Substitutions in a nanobody directed at a Planctomycetia gamma-glutamylcyclotransferase AIG2-like domain-containing protein

Target sequence: MTPSLLFAYGTLAPNGSKEAAAHGWVADAVRGRLFDLGPYPALVGHDDLNADWVEGFVRSVDPIELTRDLDPYEGVDEGLYRRVAVTTRASRLVWVYLYARPLPSQARGPLTRWKGLRTLPVPEHDSF

Starting nanobody (VHH) sequence: QVQLQESGGGLVQAGGSLRLSCAASGSTLSRFDVGWYRQAPGKEREFVAAIAFGDRTEYRDSVKGRFTISRDNAKNTVYLQMNSLKPEDTAVYYCAADRKGTGGLYVYWGQGTQVTVSS

The site spanned the target's helical segment around D69, Y73 and E74, loops bearing T11, Y40 and L80, and the stretch from L117 onward. In the starting model, binder F53 in CDR2 lay against target L12, D69, L70 and Y73, binder K100 in CDR3 reached target E74, and the framework met the target's C-terminal region. Numbering is sequential along each chain and follows no antibody scheme.

All structures and changes in binding were predicted computationally, and none was confirmed by measurement. Each candidate was made from the current lead, initially the starting nanobody, and its substitutions were carried forward only where stated.

Candidate 1 combined D33->T in CDR1, T57->S in CDR2 and G104->T in CDR3, and its complex was predicted to be less stable. In the lead, binder D33 hydrogen-bonded to target Y73, the backbone of binder T57 bonded to target N15, and binder G104 grazed target P121. The candidate could not be placed reliably on the target, and no single substitution could be blamed.

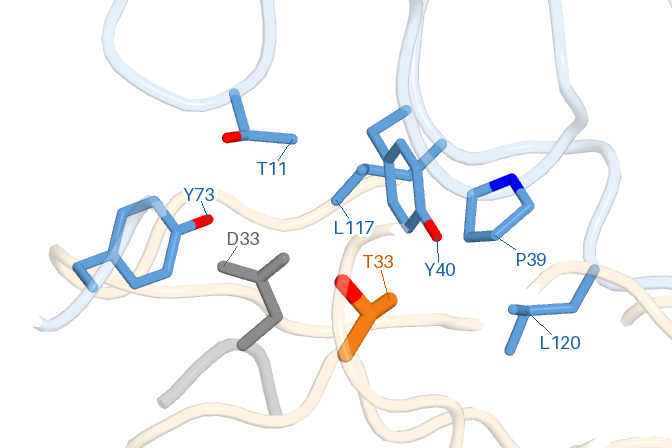
D33->T with target T11, Y40, Y73 and L120; close-ups show the old side chain in gray, the new one in orange and target residues in blue. Here and below, any dashes link polar atoms that lie close in one sampled model; a bond that most other predictions lack is treated as absent in the text.

Relative to the current lead, K100->S in CDR3 made the predicted interaction weaker. The lysine had lain among target Y40, Y73 and Y81, with a hydrogen bond to T11 and a salt bridge to E74. Serine gave no dependable binding geometry, plausibly because it lacked both the reach and the charge for this aromatic, acidic pocket.

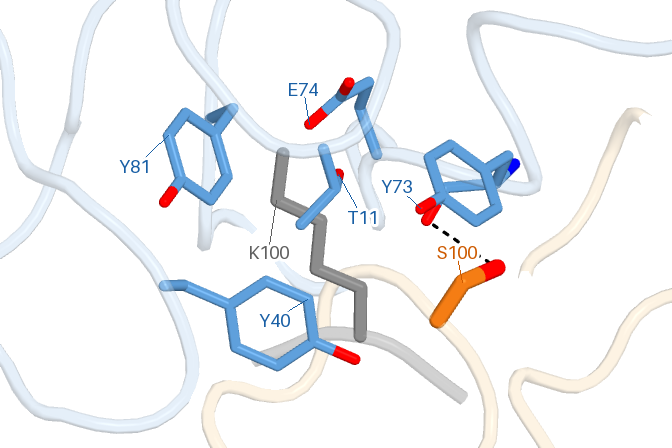
K100->S with target T11, Y40, Y73, E74 and Y81.

According to the structural model, A97->V in CDR3 left binding essentially unaffected. The alanine only brushed target L120, and valine made no consistent contact. Elsewhere, binder R56 gained contact with target T11 and binder K100 with target L80, while binder R45 lost its salt bridge to target D126.

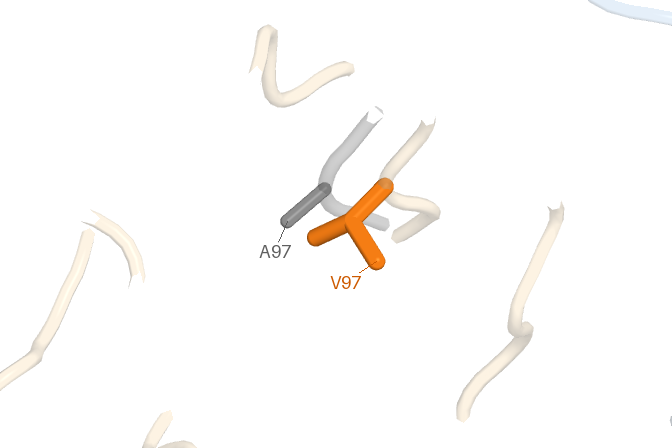
A97->V, with no target residue near enough to be drawn.

Following G101->I in CDR3, the nanobody was expected to bind about as tightly as the current lead. Glycine had skirted target Y40, L80 and R101, whereas isoleucine rested against target E78, and binder R31 gained contact with target P72. A hydrocarbon side chain beside a charged glutamate may have offered little benefit.

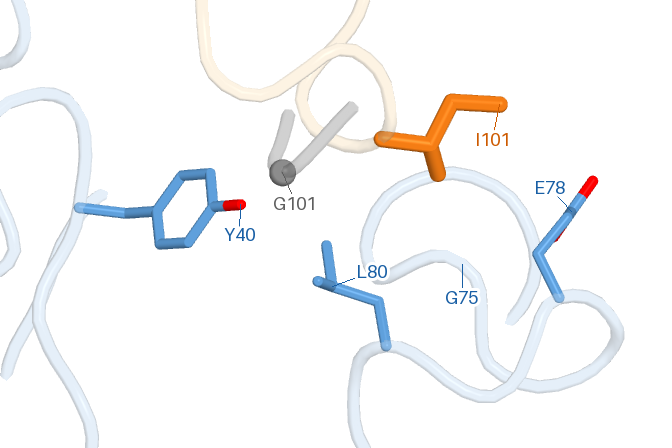
G101->I with target Y40, G75, E78 and L80.

Candidate 5, K100->L, was a predicted regression from the current lead. Leucine retained hydrocarbon that might suit the target's tyrosines, but could reproduce neither the hydrogen bond to target T11 nor the salt bridge to E74. No trustworthy complex emerged, suggesting that nonpolar bulk alone was insufficient.

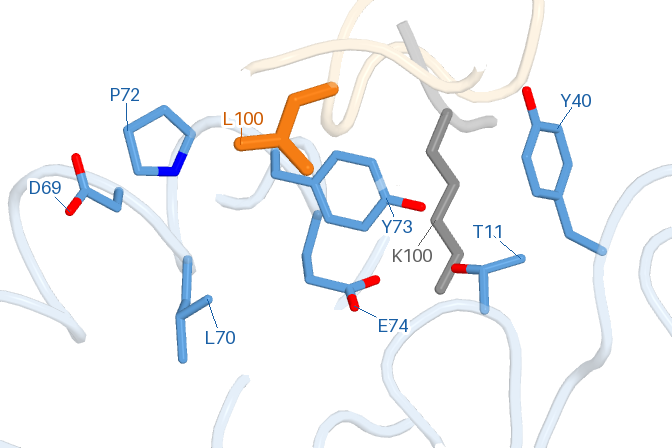
K100->L, overlaid on the earlier design's pose, with target T11, Y40, Y73 and E74.

The K100->Q candidate's modelled grip on the target was looser than the lead's. Glutamine could donate hydrogen bonds, but it was shorter than lysine and neutral. Its placement was uncertain, so the missing charge opposite target E74 remained an inferred cause.

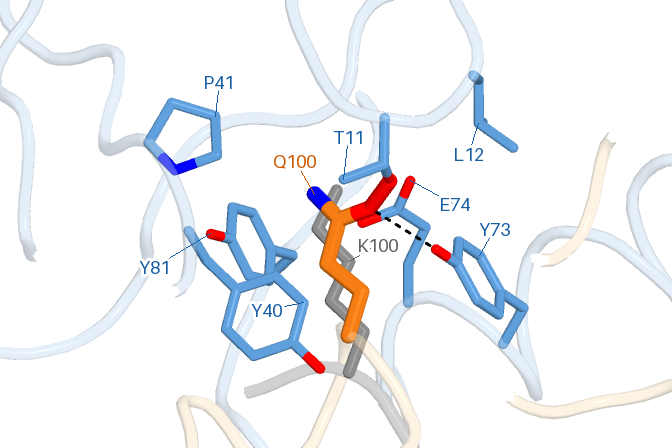
K100->Q with target T11, Y40, Y73, E74 and Y81.

With K100->T, the complex was predicted to be less stable, and no new contacts could be assigned. Small, branched and uncharged, threonine was probably unable to extend past the target's tyrosines and pair with E74 as lysine had.

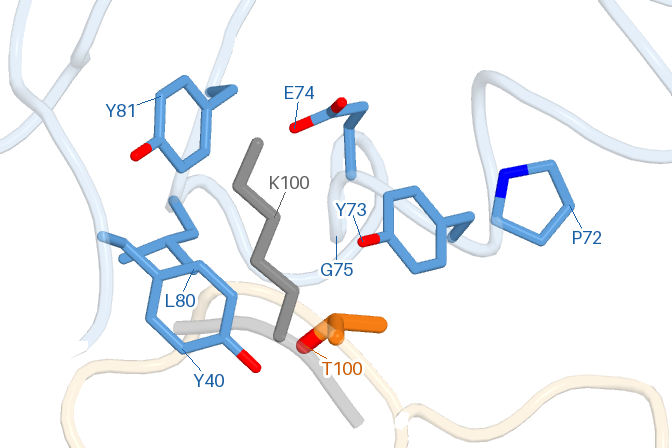
K100->T with target Y40, Y73, E74, L80 and Y81.

Relative to the current lead, A52->V and E58->W in CDR2, together with K100->M, weakened the computed interaction. Binder A52 had made glancing contact with target T11 and L117, and binder E58 had leaned on L117. The candidate had no well-defined orientation on the target. Methionine resembled lysine in shape without its charge, consistent with the earlier losses, although either CDR2 substitution could also have contributed.

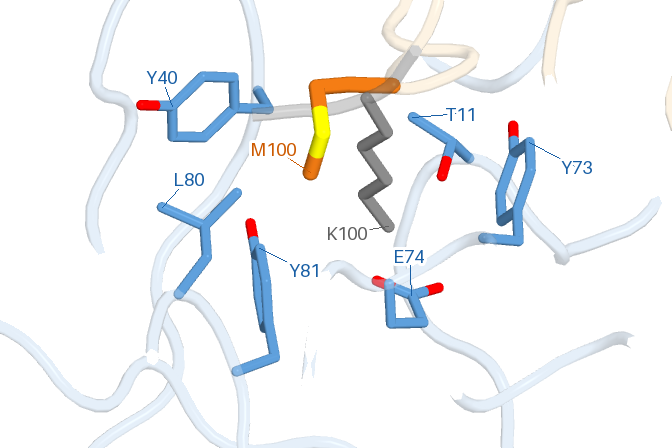
K100->M with target T11, Y40, Y73, E74, L80 and Y81.

In the model, K100->F decreased binding. A phenyl ring might in principle have stacked with target Y40, Y73 or Y81, but no credible arrangement was found. Aromatic character apparently did not compensate for the loss of lysine's charged tip.

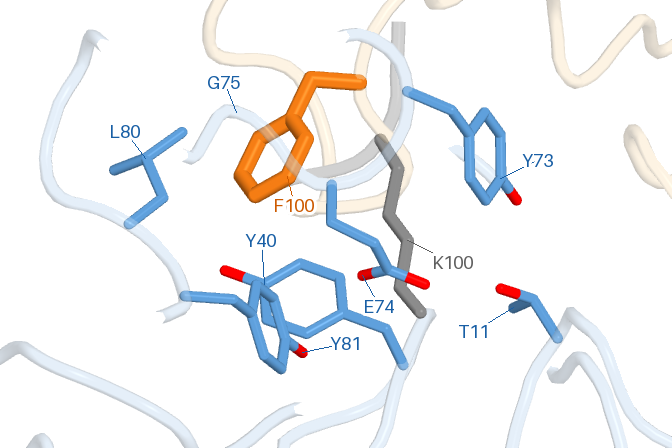
K100->F with target T11, Y40, Y73, E74 and Y81.

After G54->D in CDR2, the nanobody was predicted to bind less tightly. Glycine had only a marginal contact with target T11, and the candidate's position was unresolved, so contacts did not explain the loss. The loop may have needed glycine's flexibility or lacked room for a carboxylate.

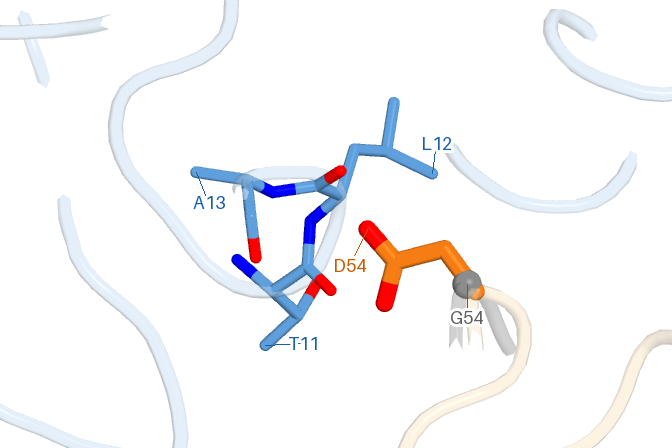
G54->D, overlaid on the earlier design's pose, with target T11, L12 and A13.

Candidate 11, T57->V in CDR2, showed no clear change in predicted binding. Binder T57 had bonded to target N15 through its backbone, which the similarly shaped valine could in principle also do. The modelled complex was too uncertain to show whether that bond survived.

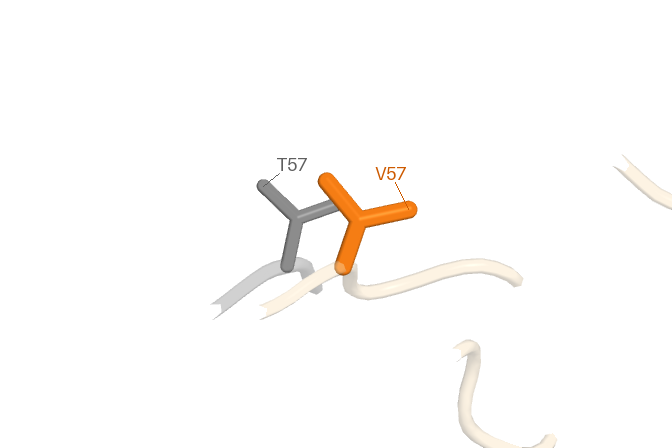
T57->V, with no target residue near enough to be drawn.

With R56->Y in CDR2, the predicted hold on the target was looser than before. Arginine had hydrogen-bonded to the backbone of target G10 and lain against N15 and W114. Tyrosine yielded no reliable placement, perhaps because its rigid ring could not present hydrogen-bond donors to that loop as arginine did.

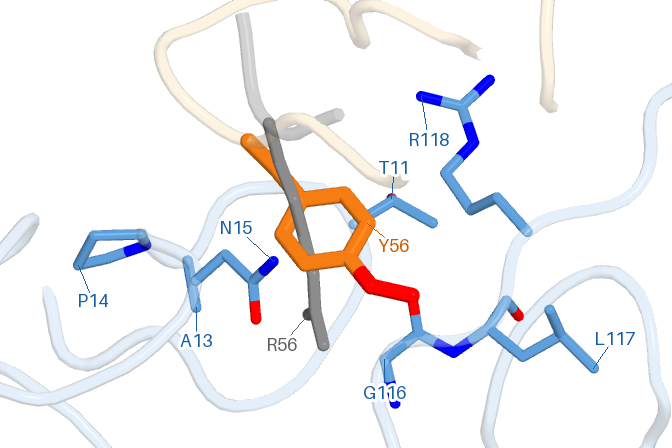
R56->Y with target T11, A13, P14, N15 and R118.

When the binder acquired D98->I in CDR3, the complex was predicted to be more stable, and this candidate became the current lead. Both side chains contacted target L120, but isoleucine offered that leucine a nonpolar partner in place of a carboxylate, a likely source of the gain. The nanobody also shifted, bringing binder K100 against target L80 and binder L105 against target P39. The hydrogen bonds from binder R56 and T57 to target G10 and N15 were lost, as was the contact of binder K100 with target Y81.

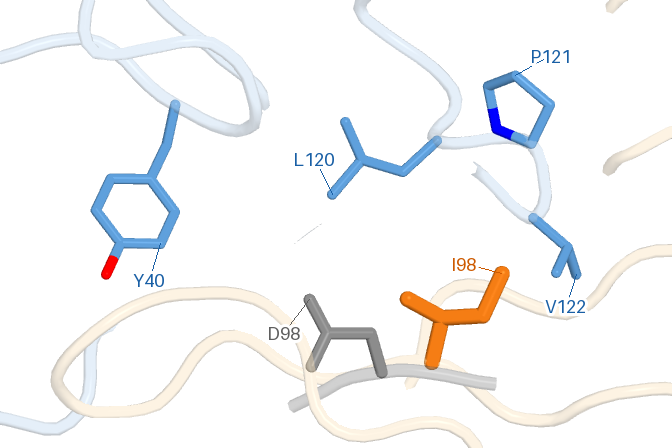
D98->I with target Y40, L120, P121 and V122.

Compared with this lead, R56->Y in CDR2 with K100->H and V107->Y in CDR3 made the predicted interaction weaker. Binder Y56 gave up arginine's bond to the backbone of target A13, bonded to W25, and contacted A13, P14, E19, H23 and R118. Binder H100 hydrogen-bonded to target T11, Y73 and E74 but formed no salt bridge. Binder Y107, where valine had no stable contact, bonded to the backbone of target P121 and touched P123. The new contacts apparently did not offset the removal of the arginine and lysine, although the individual effects were not separated.

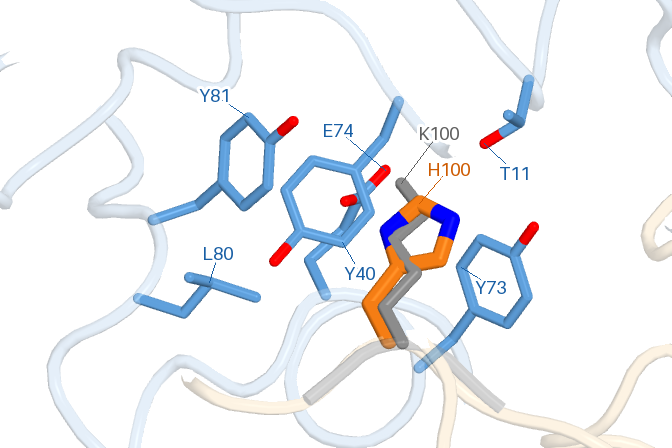
K100->H with target T11, Y40, Y73, E74, L80 and Y81.

According to the structural model, A50->Q in CDR2 increased binding, and it was carried forward with I98. Alanine had no persistent contact in the lead, whereas glutamine hydrogen-bonded to the backbone of target L120. Binder D33 switched its bond from target Y73 to that same backbone, binder I98 met target V122, and binder R45 met target F128, while binder R56 left target N15. The longer polar side chain probably helped by spanning a gap that alanine could not.

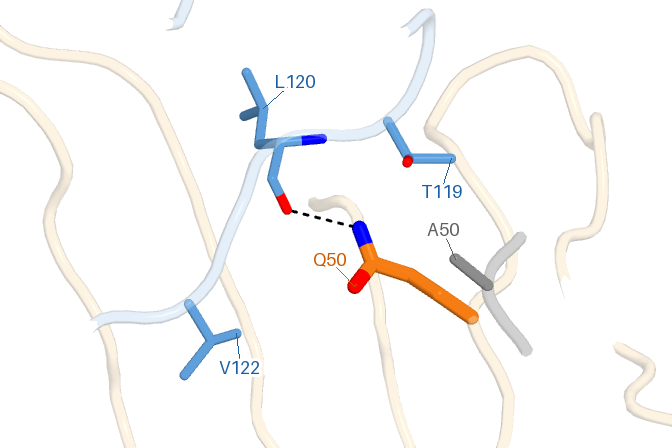
A50->Q with target T119, L120 and V122.

Following F53->Y in CDR2, the nanobody was expected to bind about as tightly as the current lead, which was retained. The ring kept its contacts with target L12, D69, L70 and Y73, and the added hydroxyl bonded to E65. Binder D33 regained its bond to target Y73, but binder R56 lost one to the backbone of target R118, so gains and losses may have cancelled.

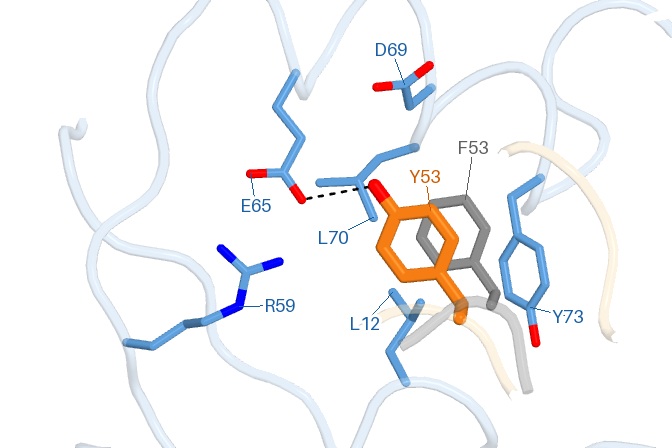
F53->Y with target L12, E65, D69, L70 and Y73.

Candidate 17, R99->Y in CDR3, was a large predicted regression. In the lead, the arginine formed a salt bridge with target E78, and with tyrosine no convincing complex was obtained. Loss of that charge pair was the simplest interpretation, though an altered loop shape could not be excluded.

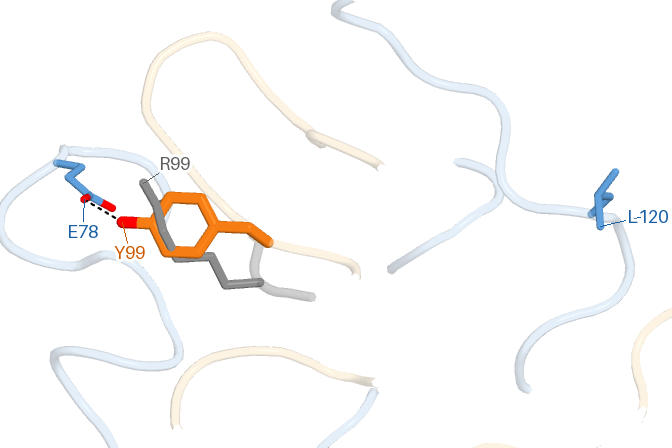
R99->Y with target E78 and L120.

The candidate carrying A52->L and F53->Y in CDR2 and L105->F in CDR3 had a tighter predicted grip and became the current lead. Binder L52, like alanine before it, scarcely reached the target, and binder Y53 again bonded to target E65. Binder F105 kept leucine's contacts with target P39 and Y40 but exchanged L120 and P121 for L37, L80 and Y81. The nanobody moved, and its D33 left target L120 to hydrogen-bond with Y40 and Y73. Because F53->Y alone had been neutral, the fit of F105 in a hydrophobic patch was a plausible explanation, but no candidate isolated it.

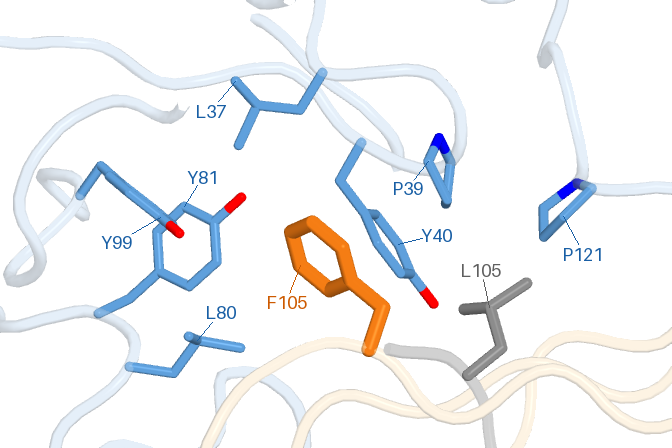
L105->F with target L37, P39, Y40, L80 and Y81.

This candidate was the best overall, carrying A50->Q, A52->L, F53->Y, D98->I and L105->F. It was predicted to bind far better than the starting nanobody, and its interface was modelled with confidence.

Final sequence: QVQLQESGGGLVQAGGSLRLSCAASGSTLSRFDVGWYRQAPGKEREFVAQILYGDRTEYRDSVKGRFTISRDNAKNTVYLQMNSLKPEDTAVYYCAAIRKGTGGFYVYWGQGTQVTVSS

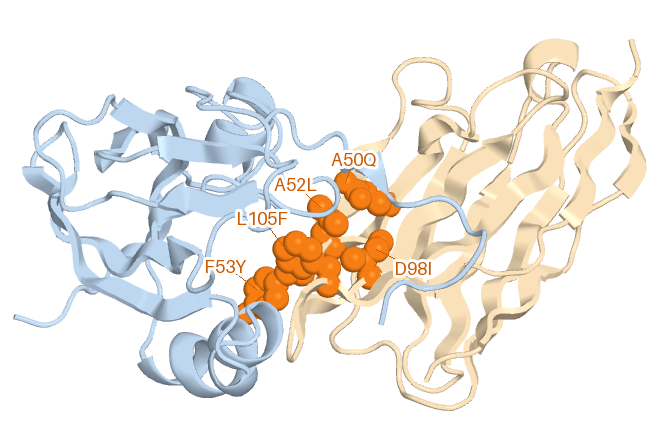
The whole final complex, with the target in pale blue, the binder in pale orange and side chains that differ from the start as orange spheres.

The predictions favored a CDR3 with long, positively charged side chains facing the target's glutamates. Binder K100 paired with target E74 amid aromatic residues, and every small, polar, aliphatic or aromatic replacement tested alone fared worse. R99 was also strongly preferred to tyrosine, although in the final model binder R31 supplied the salt bridge to target E78. Around these charges, the favored residues were nonpolar: I98 against target Y40 and L120 and, less certainly, F105 against target L37, P39, Y40, L80 and Y81.

Outside CDR3, the predictions favored a long hydrogen-bonding side chain at binder position 50, where glutamine finally bonded to target R118, and either phenylalanine or tyrosine at 53, against target L12, L70 and Y73. Binder R56 engaged the backbone of target T11 and A13 and the charge of E19. Binder D33, never varied alone, linked target Y40, Y73 and R118. The models argued against removing the positive charges at binder positions 56, 99 and 100 or placing aspartate at 54, and showed no benefit from added hydrophobicity at 57, 97 or 101.